The surface this antibody covered lay on a GntR family transcriptional regulator from Streptomycetaceae. It centered on the end of a helix and the loop that follows, where charged side chains mingled with small residues and exposed backbone. All structures and binding effects described here came from computation, and none was measured in a laboratory.

The target sequence was: MSVRADDPRPPKVQVAAILRDEITSGGIAPGQRLDSVRALALRFGIASQTVTSALKILIEEGVIRSVPNRGYFVQSPTDDPQGSSEYQAIVKRLDEVSEAVRLLTDRVADLEGTVRRDGK

The starting antibody Fv was: VH: QVQLQQPGAELVKPGASVKLSCKASGYTFTSYHMNWVKQRPGQGLEWIGNISPASGDTHYNEKFKNKATLTVDTSSSTAYMQLSSLTSDDSAVYYCANFLSDKAYWGQGTLVTVSA VL: DIVMTQAAPSVPVTPGESVSISCRSSKSLLYLLGINLLYWFLQRPGQSPQLLIYRASDRGSGVPDRFSGSGSGTAFTLRISRVEAEDVGVYYCLQSLQLPLTFGAGTKLELK

A model of the two together, with the target as the first chain:
């Protein structure tokens, strides 16, 4: 697969999509190291900055991780010992939403208390 | 149009080494890992290991780490597997393969026969 | 190592029948984005293996739609509708979640 000029998506999005497909198809096993930014830039015929931007997309999606001084690695299920990776991503997002709701609930309760005292 | 070309057969003596080749064409050689798979006559498939042609990084099935050595020559788009200290248990067909999302390409296999 | 089990070593079929081939893994193959890292390959007599299914349920390029894959986690099924003579061979599942990559022992499809 290669970056195409007739594809309306930015090159970084195209590269991210190609790598995501290769990873999710099992072409690069979880825990393995991706080729270097330089090697990927050569492979795709694009600037290294564009590769870095594509890898950032994959990092934000949780598909790969950056390890300082070691490079980029395909995300491993052992980073999530509780089973299904999709389920764990959903649970994590539910935990985040629940915490936000709790914080907002506390703030509303504080405001309601303030309003009652001032309304006297 | 993607092809992985392997020699058909190799006859070798016990205790010797053999270097099997897998010449790739029809795609960018450095883009995909090359896998090696063993199949003894009438038996199933065993994964030996793989290699990244871009970096030279290798991963081996522990069973084969003292038997197989994977290398690449990017200038000729060729992957190699050297098998050392051959015994009759090494007599098998050896495939190279890569997995491209919705496609997988396999060489035709090299029959290695270890015979005194 | 993840052990892949294909319980049936062979399955006899009559041309035109539909069949299912099972594969189980010793560990869940469910990966990120809800996908399962499981392949199905067919090896016809005298030939190299060829891809049928990837991601447990996606047909490989050029694979006839009479082949379908299903399942998730630890249990997977390859279904072949309207079996043809060219479907004779050995069917292997392969997991790619964890190194070493491991195959099932194979299920031979035989005409009877």

HC and LC mark residues of the antibody's heavy and light chains, numbered sequentially along each chain; unmarked residues belong to the target. Each step was compared with the baseline, the best design up to that point.

The first step swapped HC Ala54 to Met and LC Arg55 to Leu, and the design ranked far lower. HC Ala54 had rested against Asp35, while LC Arg55 had formed a salt bridge with Asp21 and lain across Thr24 and Ser25. Leucine cannot supply that charge, a plausible cost, but the variant could not be placed reliably on the target, leaving its contacts unknown.

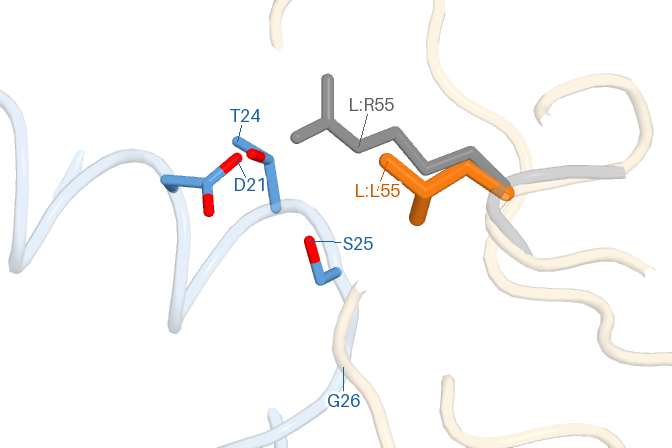
LC Arg55 to Leu, overlaid on the earlier pose near Asp21, Thr24 and Ser25, with the old side chain gray, the new one orange and the target's residues blue. Throughout, dashed lines are the polar contacts of just the one model drawn; a bond that most other predictions lack is treated as absent in the text.

With HC His33 to Arg and LC Leu37 to Tyr, the modelled interaction got stronger, and both swaps entered the baseline. HC His33 had touched Ile28; the longer arginine lay against Gln32 and hydrogen-bonded to the backbone of the target's Arg33. LC Tyr37 kept the leucine's contacts with Thr24 and Pro30, now with an aromatic ring. Either the new bond or the broader side chain could have helped.

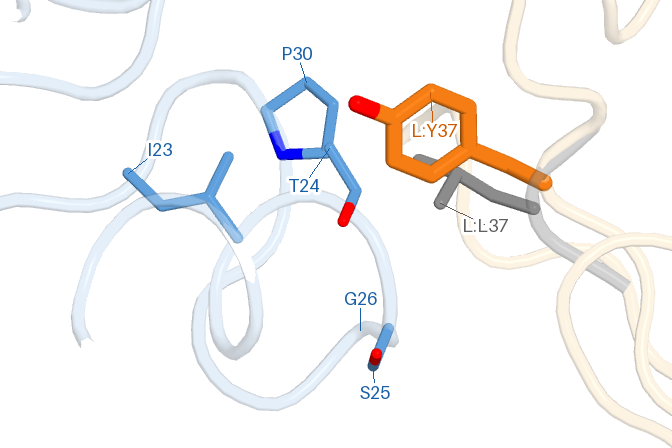
LC Leu37 to Tyr beside the target's Ile23, Thr24 and Pro30.

Pairing HC Asp57 to Tyr with LC Tyr37 to Arg was predicted to be very damaging. HC Tyr57 traded a salt bridge with the target's Arg33 for contact with that residue and Leu34. LC Arg37 bonded to the backbone of Ile23 and Ile28 and stayed against Pro30, but left Thr24. The heavy chain's hold on Gln32 also loosened. The new bonds apparently could not repay these losses.

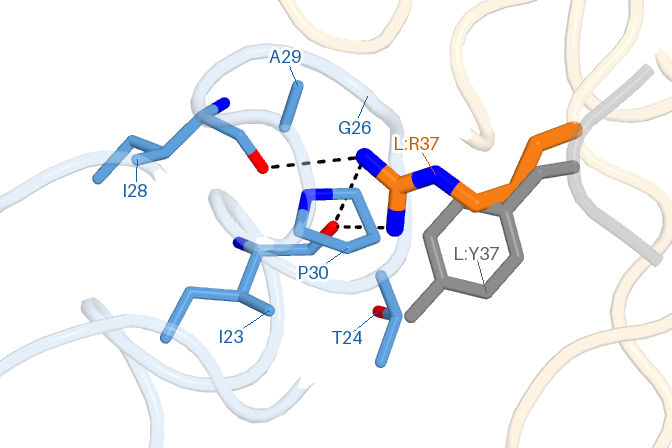
LC Tyr37 to Arg among the target's Ile23, Ile28 and Pro30.

Next came HC Ser31 to Tyr and HC Leu100 to Pro, which ranked higher and were carried forward. The serine had touched and hydrogen-bonded to Arg43; the tyrosine kept the contact and bonded to its backbone instead. An aromatic ring is a good general partner for arginine's long, flat-tipped side chain. HC Pro100 grazed Glu22, where the leucine had made no lasting contact, and may have stiffened its loop. Their separate contributions remained unknown.

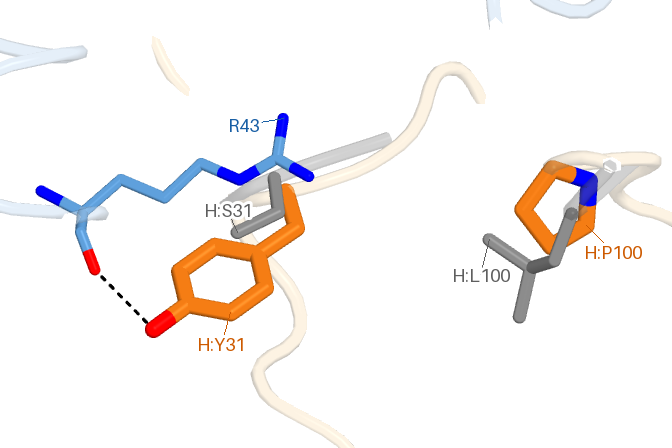
HC Ser31 to Tyr and HC Leu100 to Pro, shown with the target's Arg43.

On its own, LC Gly34 to Ser was predicted to be tolerated, ranking about level, so the baseline kept its glycine. That residue had only skimmed Gln88 and Lys92, whereas serine met Lys92 and hydrogen-bonded to Asp95. Meanwhile, LC Tyr31 lost a bond to the backbone of Gln75, perhaps cancelling the gain.

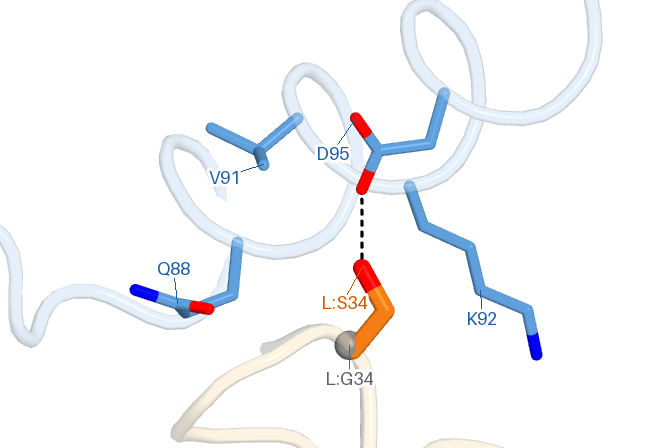
LC Gly34 to Ser near the target's Gln88, Lys92 and Asp95.

The modelled interaction got weaker when HC Pro100 to Tyr was combined with LC Leu97 to Phe, and neither was kept. HC Tyr100 brushed Ser25 instead of Glu22, while LC Phe97 met Pro77 just as the leucine had. The larger rings thus found little new to hold, although the contacts did not clearly explain the decline.

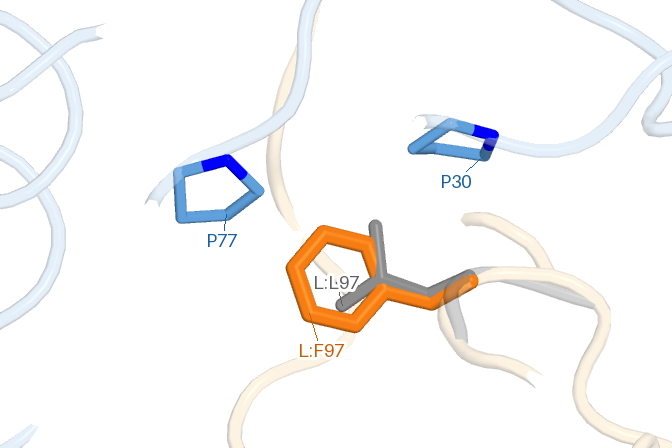
LC Leu97 to Phe near the target's Pro30 and Pro77, with the old binder overlaid on the new pose.

HC Ser101 to Tyr with LC Ser96 to Asn ranked lower. HC Tyr101 lay against Met1 and Asp21 but gave up the serine's hydrogen bond to Asp21. LC Asn96 bonded to the backbone of Ser25, where the serine had only grazed Gly26, Ala29 and Pro30. LC Arg55 also lost its salt bridge, suggesting that a bulky ring beside Asp21 may have disturbed that charge pair.

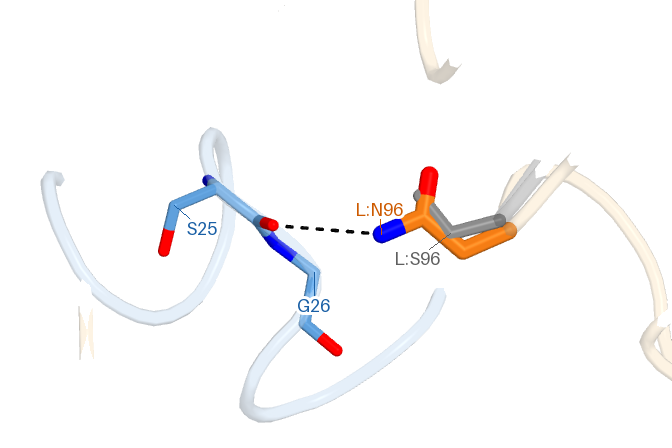
LC Ser96 to Asn beside the target's Ser25 and Gly26.

Swapping HC Thr30 to His and LC Leu99 to Thr made the modelled interaction much weaker. HC residue 30 stayed at the fringe near Asp35, adding a faint touch of Arg43, and LC residue 99 still met Gln32. Threonine offers less nonpolar surface than leucine, and HC Ser101 lost its bond to Asp21, but such modest changes did not account for so large a drop.

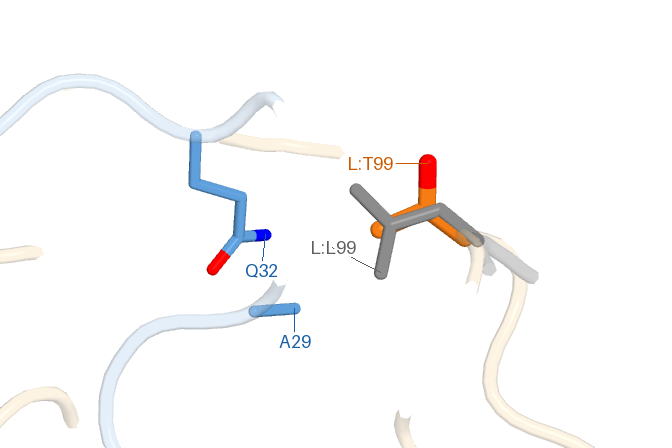
LC Leu99 to Thr next to the target's Ala29 and Gln32.

The following step, LC Gly34 to Asn and LC Arg55 to His, was predicted to be severely damaging. The asparagine lost even the glycine's light contacts. Histidine, shorter than arginine and usually neutral, only grazed Thr24, giving up the salt bridge to Asp21, the hydrogen bond to Thr24 and the contact with Ser25. The antibody shifted, and HC Arg33 let go of Gln32 and the target's Arg33. LC Arg55 may therefore have helped position both chains.

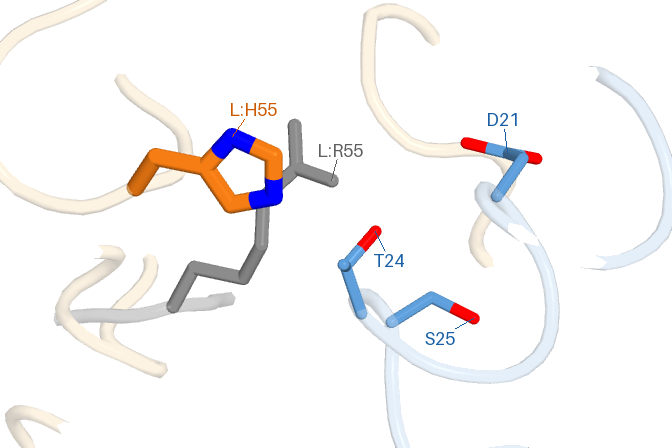
LC Arg55 to His near the target's Asp21, Thr24 and Ser25.

LC Ile35 to Thr, made alone, was predicted to be advantageous and joined the baseline. Isoleucine had simply rested on Thr24. Threonine, similarly branched but carrying a hydroxyl, kept that contact and added a hydrogen bond to Thr24's backbone. Near a helix end, backbone groups often lack partners, which probably made a small polar residue a good fit. The gain came even though HC Ser101 exchanged its bond to Asp21 for simple contact.

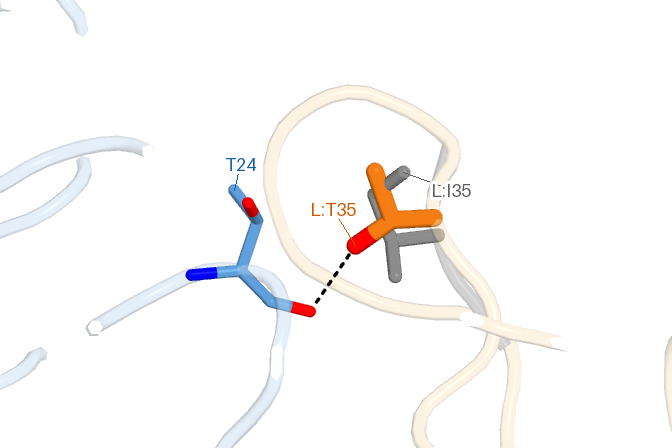
LC Ile35 to Thr against the target's Thr24.

A design carrying LC Leu32 to Phe and LC Leu97 to Phe ranked far lower. LC Phe32 extended the leucine's contact with Val63 to Ile23 and Gln75, and LC Phe97 met Pro77 rather than skimming Pro30. However, LC Tyr31 came away from Pro30, and HC Pro100 and HC Ser101 left Glu22 and Asp21. The added bulk may have tilted the antibody off the helix.

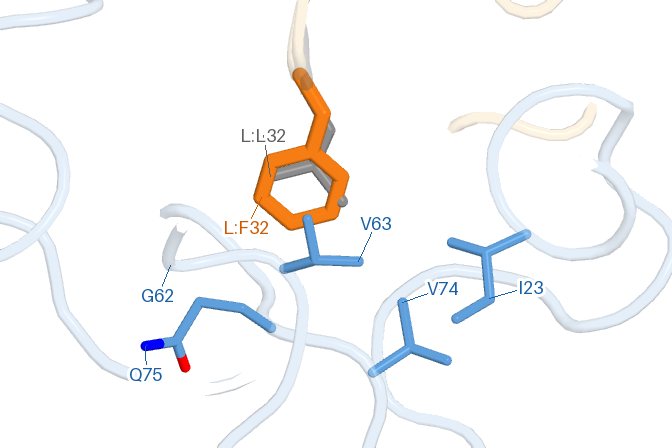
LC Leu32 to Phe near the target's Ile23, Val63 and Gln75, with the old binder overlaid on the new pose.

After HC Tyr31 to Lys and HC Tyr32 to Lys, the modelled interaction was far weaker. HC Lys31 still touched Arg43, but its backbone partner became Met1 instead. HC Lys32 had no stable contact, despite a charge that might have suited Glu22, the tyrosine's former neighbor. Flexible lysines probably replaced the rings poorly, and one put positive charge beside Arg43.

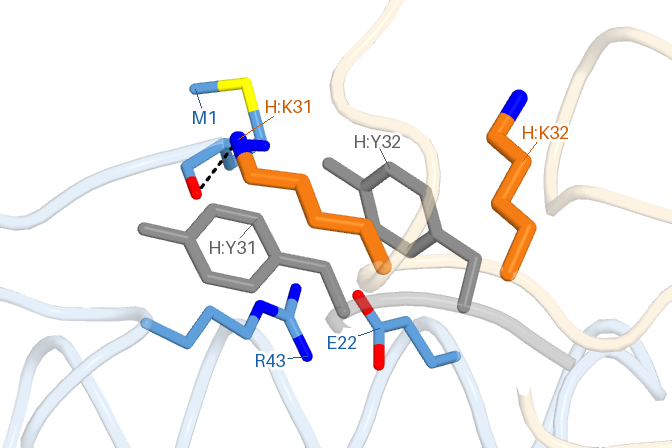
HC Tyr31 to Lys and HC Tyr32 to Lys, with the target's Met1, Glu22 and Arg43.

The single swap LC Leu32 to Tyr ranked lower. The ring left Val63 for Gly62, Gln75 and Gly83, and hydrogen-bonded to Asp80. As in the design with phenylalanine here, LC Tyr31 lost Pro30 and HC Pro100 lost Glu22. This suggested that an aromatic residue at this position gained outlying contacts at the expense of central ones.

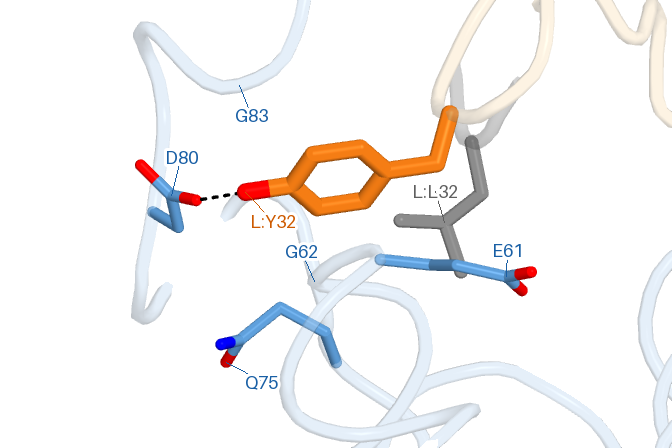
LC Leu32 to Tyr near the target's Gly62, Gln75 and Asp80, with the old binder overlaid on the new pose.

Together, HC Tyr31 to Leu and HC Ser101 to Gly were predicted to be highly damaging. Leucine stayed against Arg43 but had no hydroxyl to bond with its backbone. Glycine lost the serine's contact with Asp21 and merely brushed Ser25. It may also have loosened the loop, since neighboring HC Pro100 slipped off Glu22.

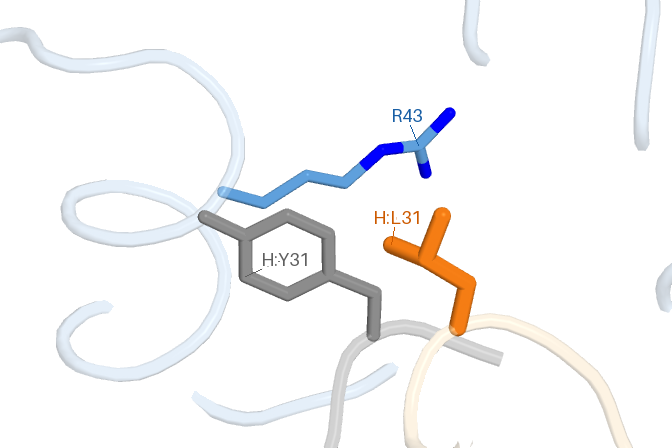
HC Tyr31 to Leu beside the target's Arg43.

With HC Tyr31 to Phe and LC Arg55 to Ile, the design ranked far below the baseline. Phenylalanine preserved the contact with Arg43 but not the backbone bond. Isoleucine touched only Ser25, abandoning Asp21 and Thr24, and LC Ser96 lost a bond to the backbone of Ser25. Both swaps removed polar groups that had partners, so either could have driven the decline.

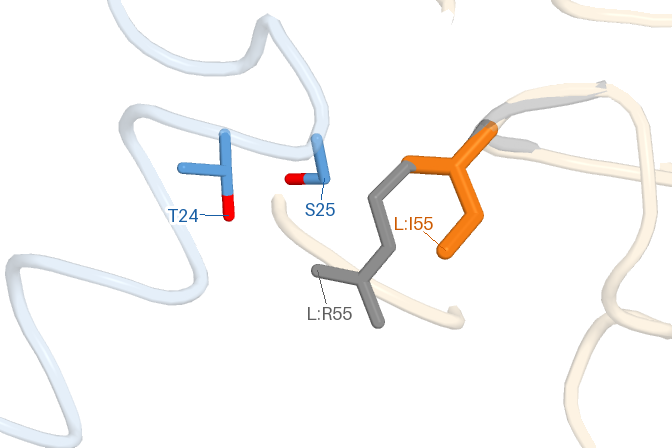
LC Arg55 to Ile near the target's Thr24 and Ser25, with the old binder overlaid on the new pose.

The best design overall was the baseline set by LC Ile35 to Thr, which also carried HC Tyr31, HC Arg33, HC Pro100 and LC Tyr37. It ranked far higher than the starting antibody, and its interface was predicted with confidence.

Its sequence was: VH: QVQLQQPGAELVKPGASVKLSCKASGYTFTYYRMNWVKQRPGQGLEWIGNISPASGDTHYNEKFKNKATLTVDTSSSTAYMQLSSLTSDDSAVYYCANFPSDKAYWGQGTLVTVSA VL: DIVMTQAAPSVPVTPGESVSISCRSSKSLLYLLGTNYLYWFLQRPGQSPQLLIYRASDRGSGVPDRFSGSGSGTAFTLRISRVEAEDVGVYYCLQSLQLPLTFGAGTKLELK

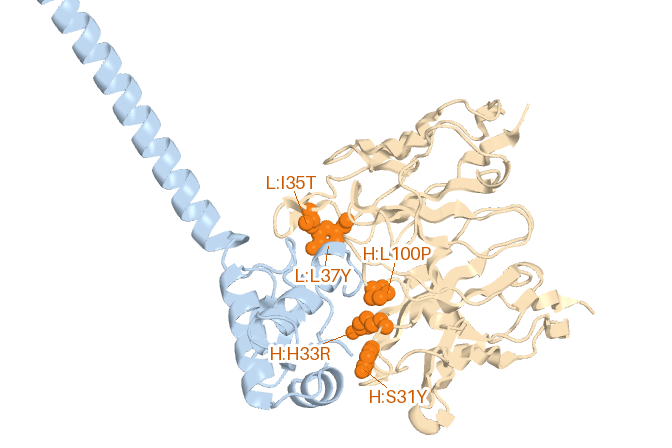
The whole final complex, with the target pale blue, the binder pale orange and side chains that differ from the start as orange spheres.

What the predictions favored against this target was a close, polar grip on the stretch from Asp21 to Gly26. LC Arg55 supplied a long, positive partner for Asp21, and every design that replaced it ranked far lower, though always alongside another swap. LC Thr35, LC Tyr37, LC Tyr39 and LC Ser96 hydrogen-bonded to the backbone from Ile23 to Ser25, with the small hydroxyl-bearing residue at LC 35 the only gain traced to a single swap.

Around that core, the favored design placed tyrosine at HC 31 against Arg43, tyrosine at HC 32 and proline at HC 100 against Glu22, and arginine at HC 33 along Gln32 and the backbone of the target's Arg33. LC Tyr31 covered Pro30 and Pro77, while leucines at LC 32 and LC 99 met Val63 and Gln32. The predictions argued against aromatic bulk at LC 32 and, less directly, at LC 97, HC 100 and HC 101. They also discouraged lysines in place of the paired HC tyrosines, and giving up an existing salt bridge for extra contact elsewhere.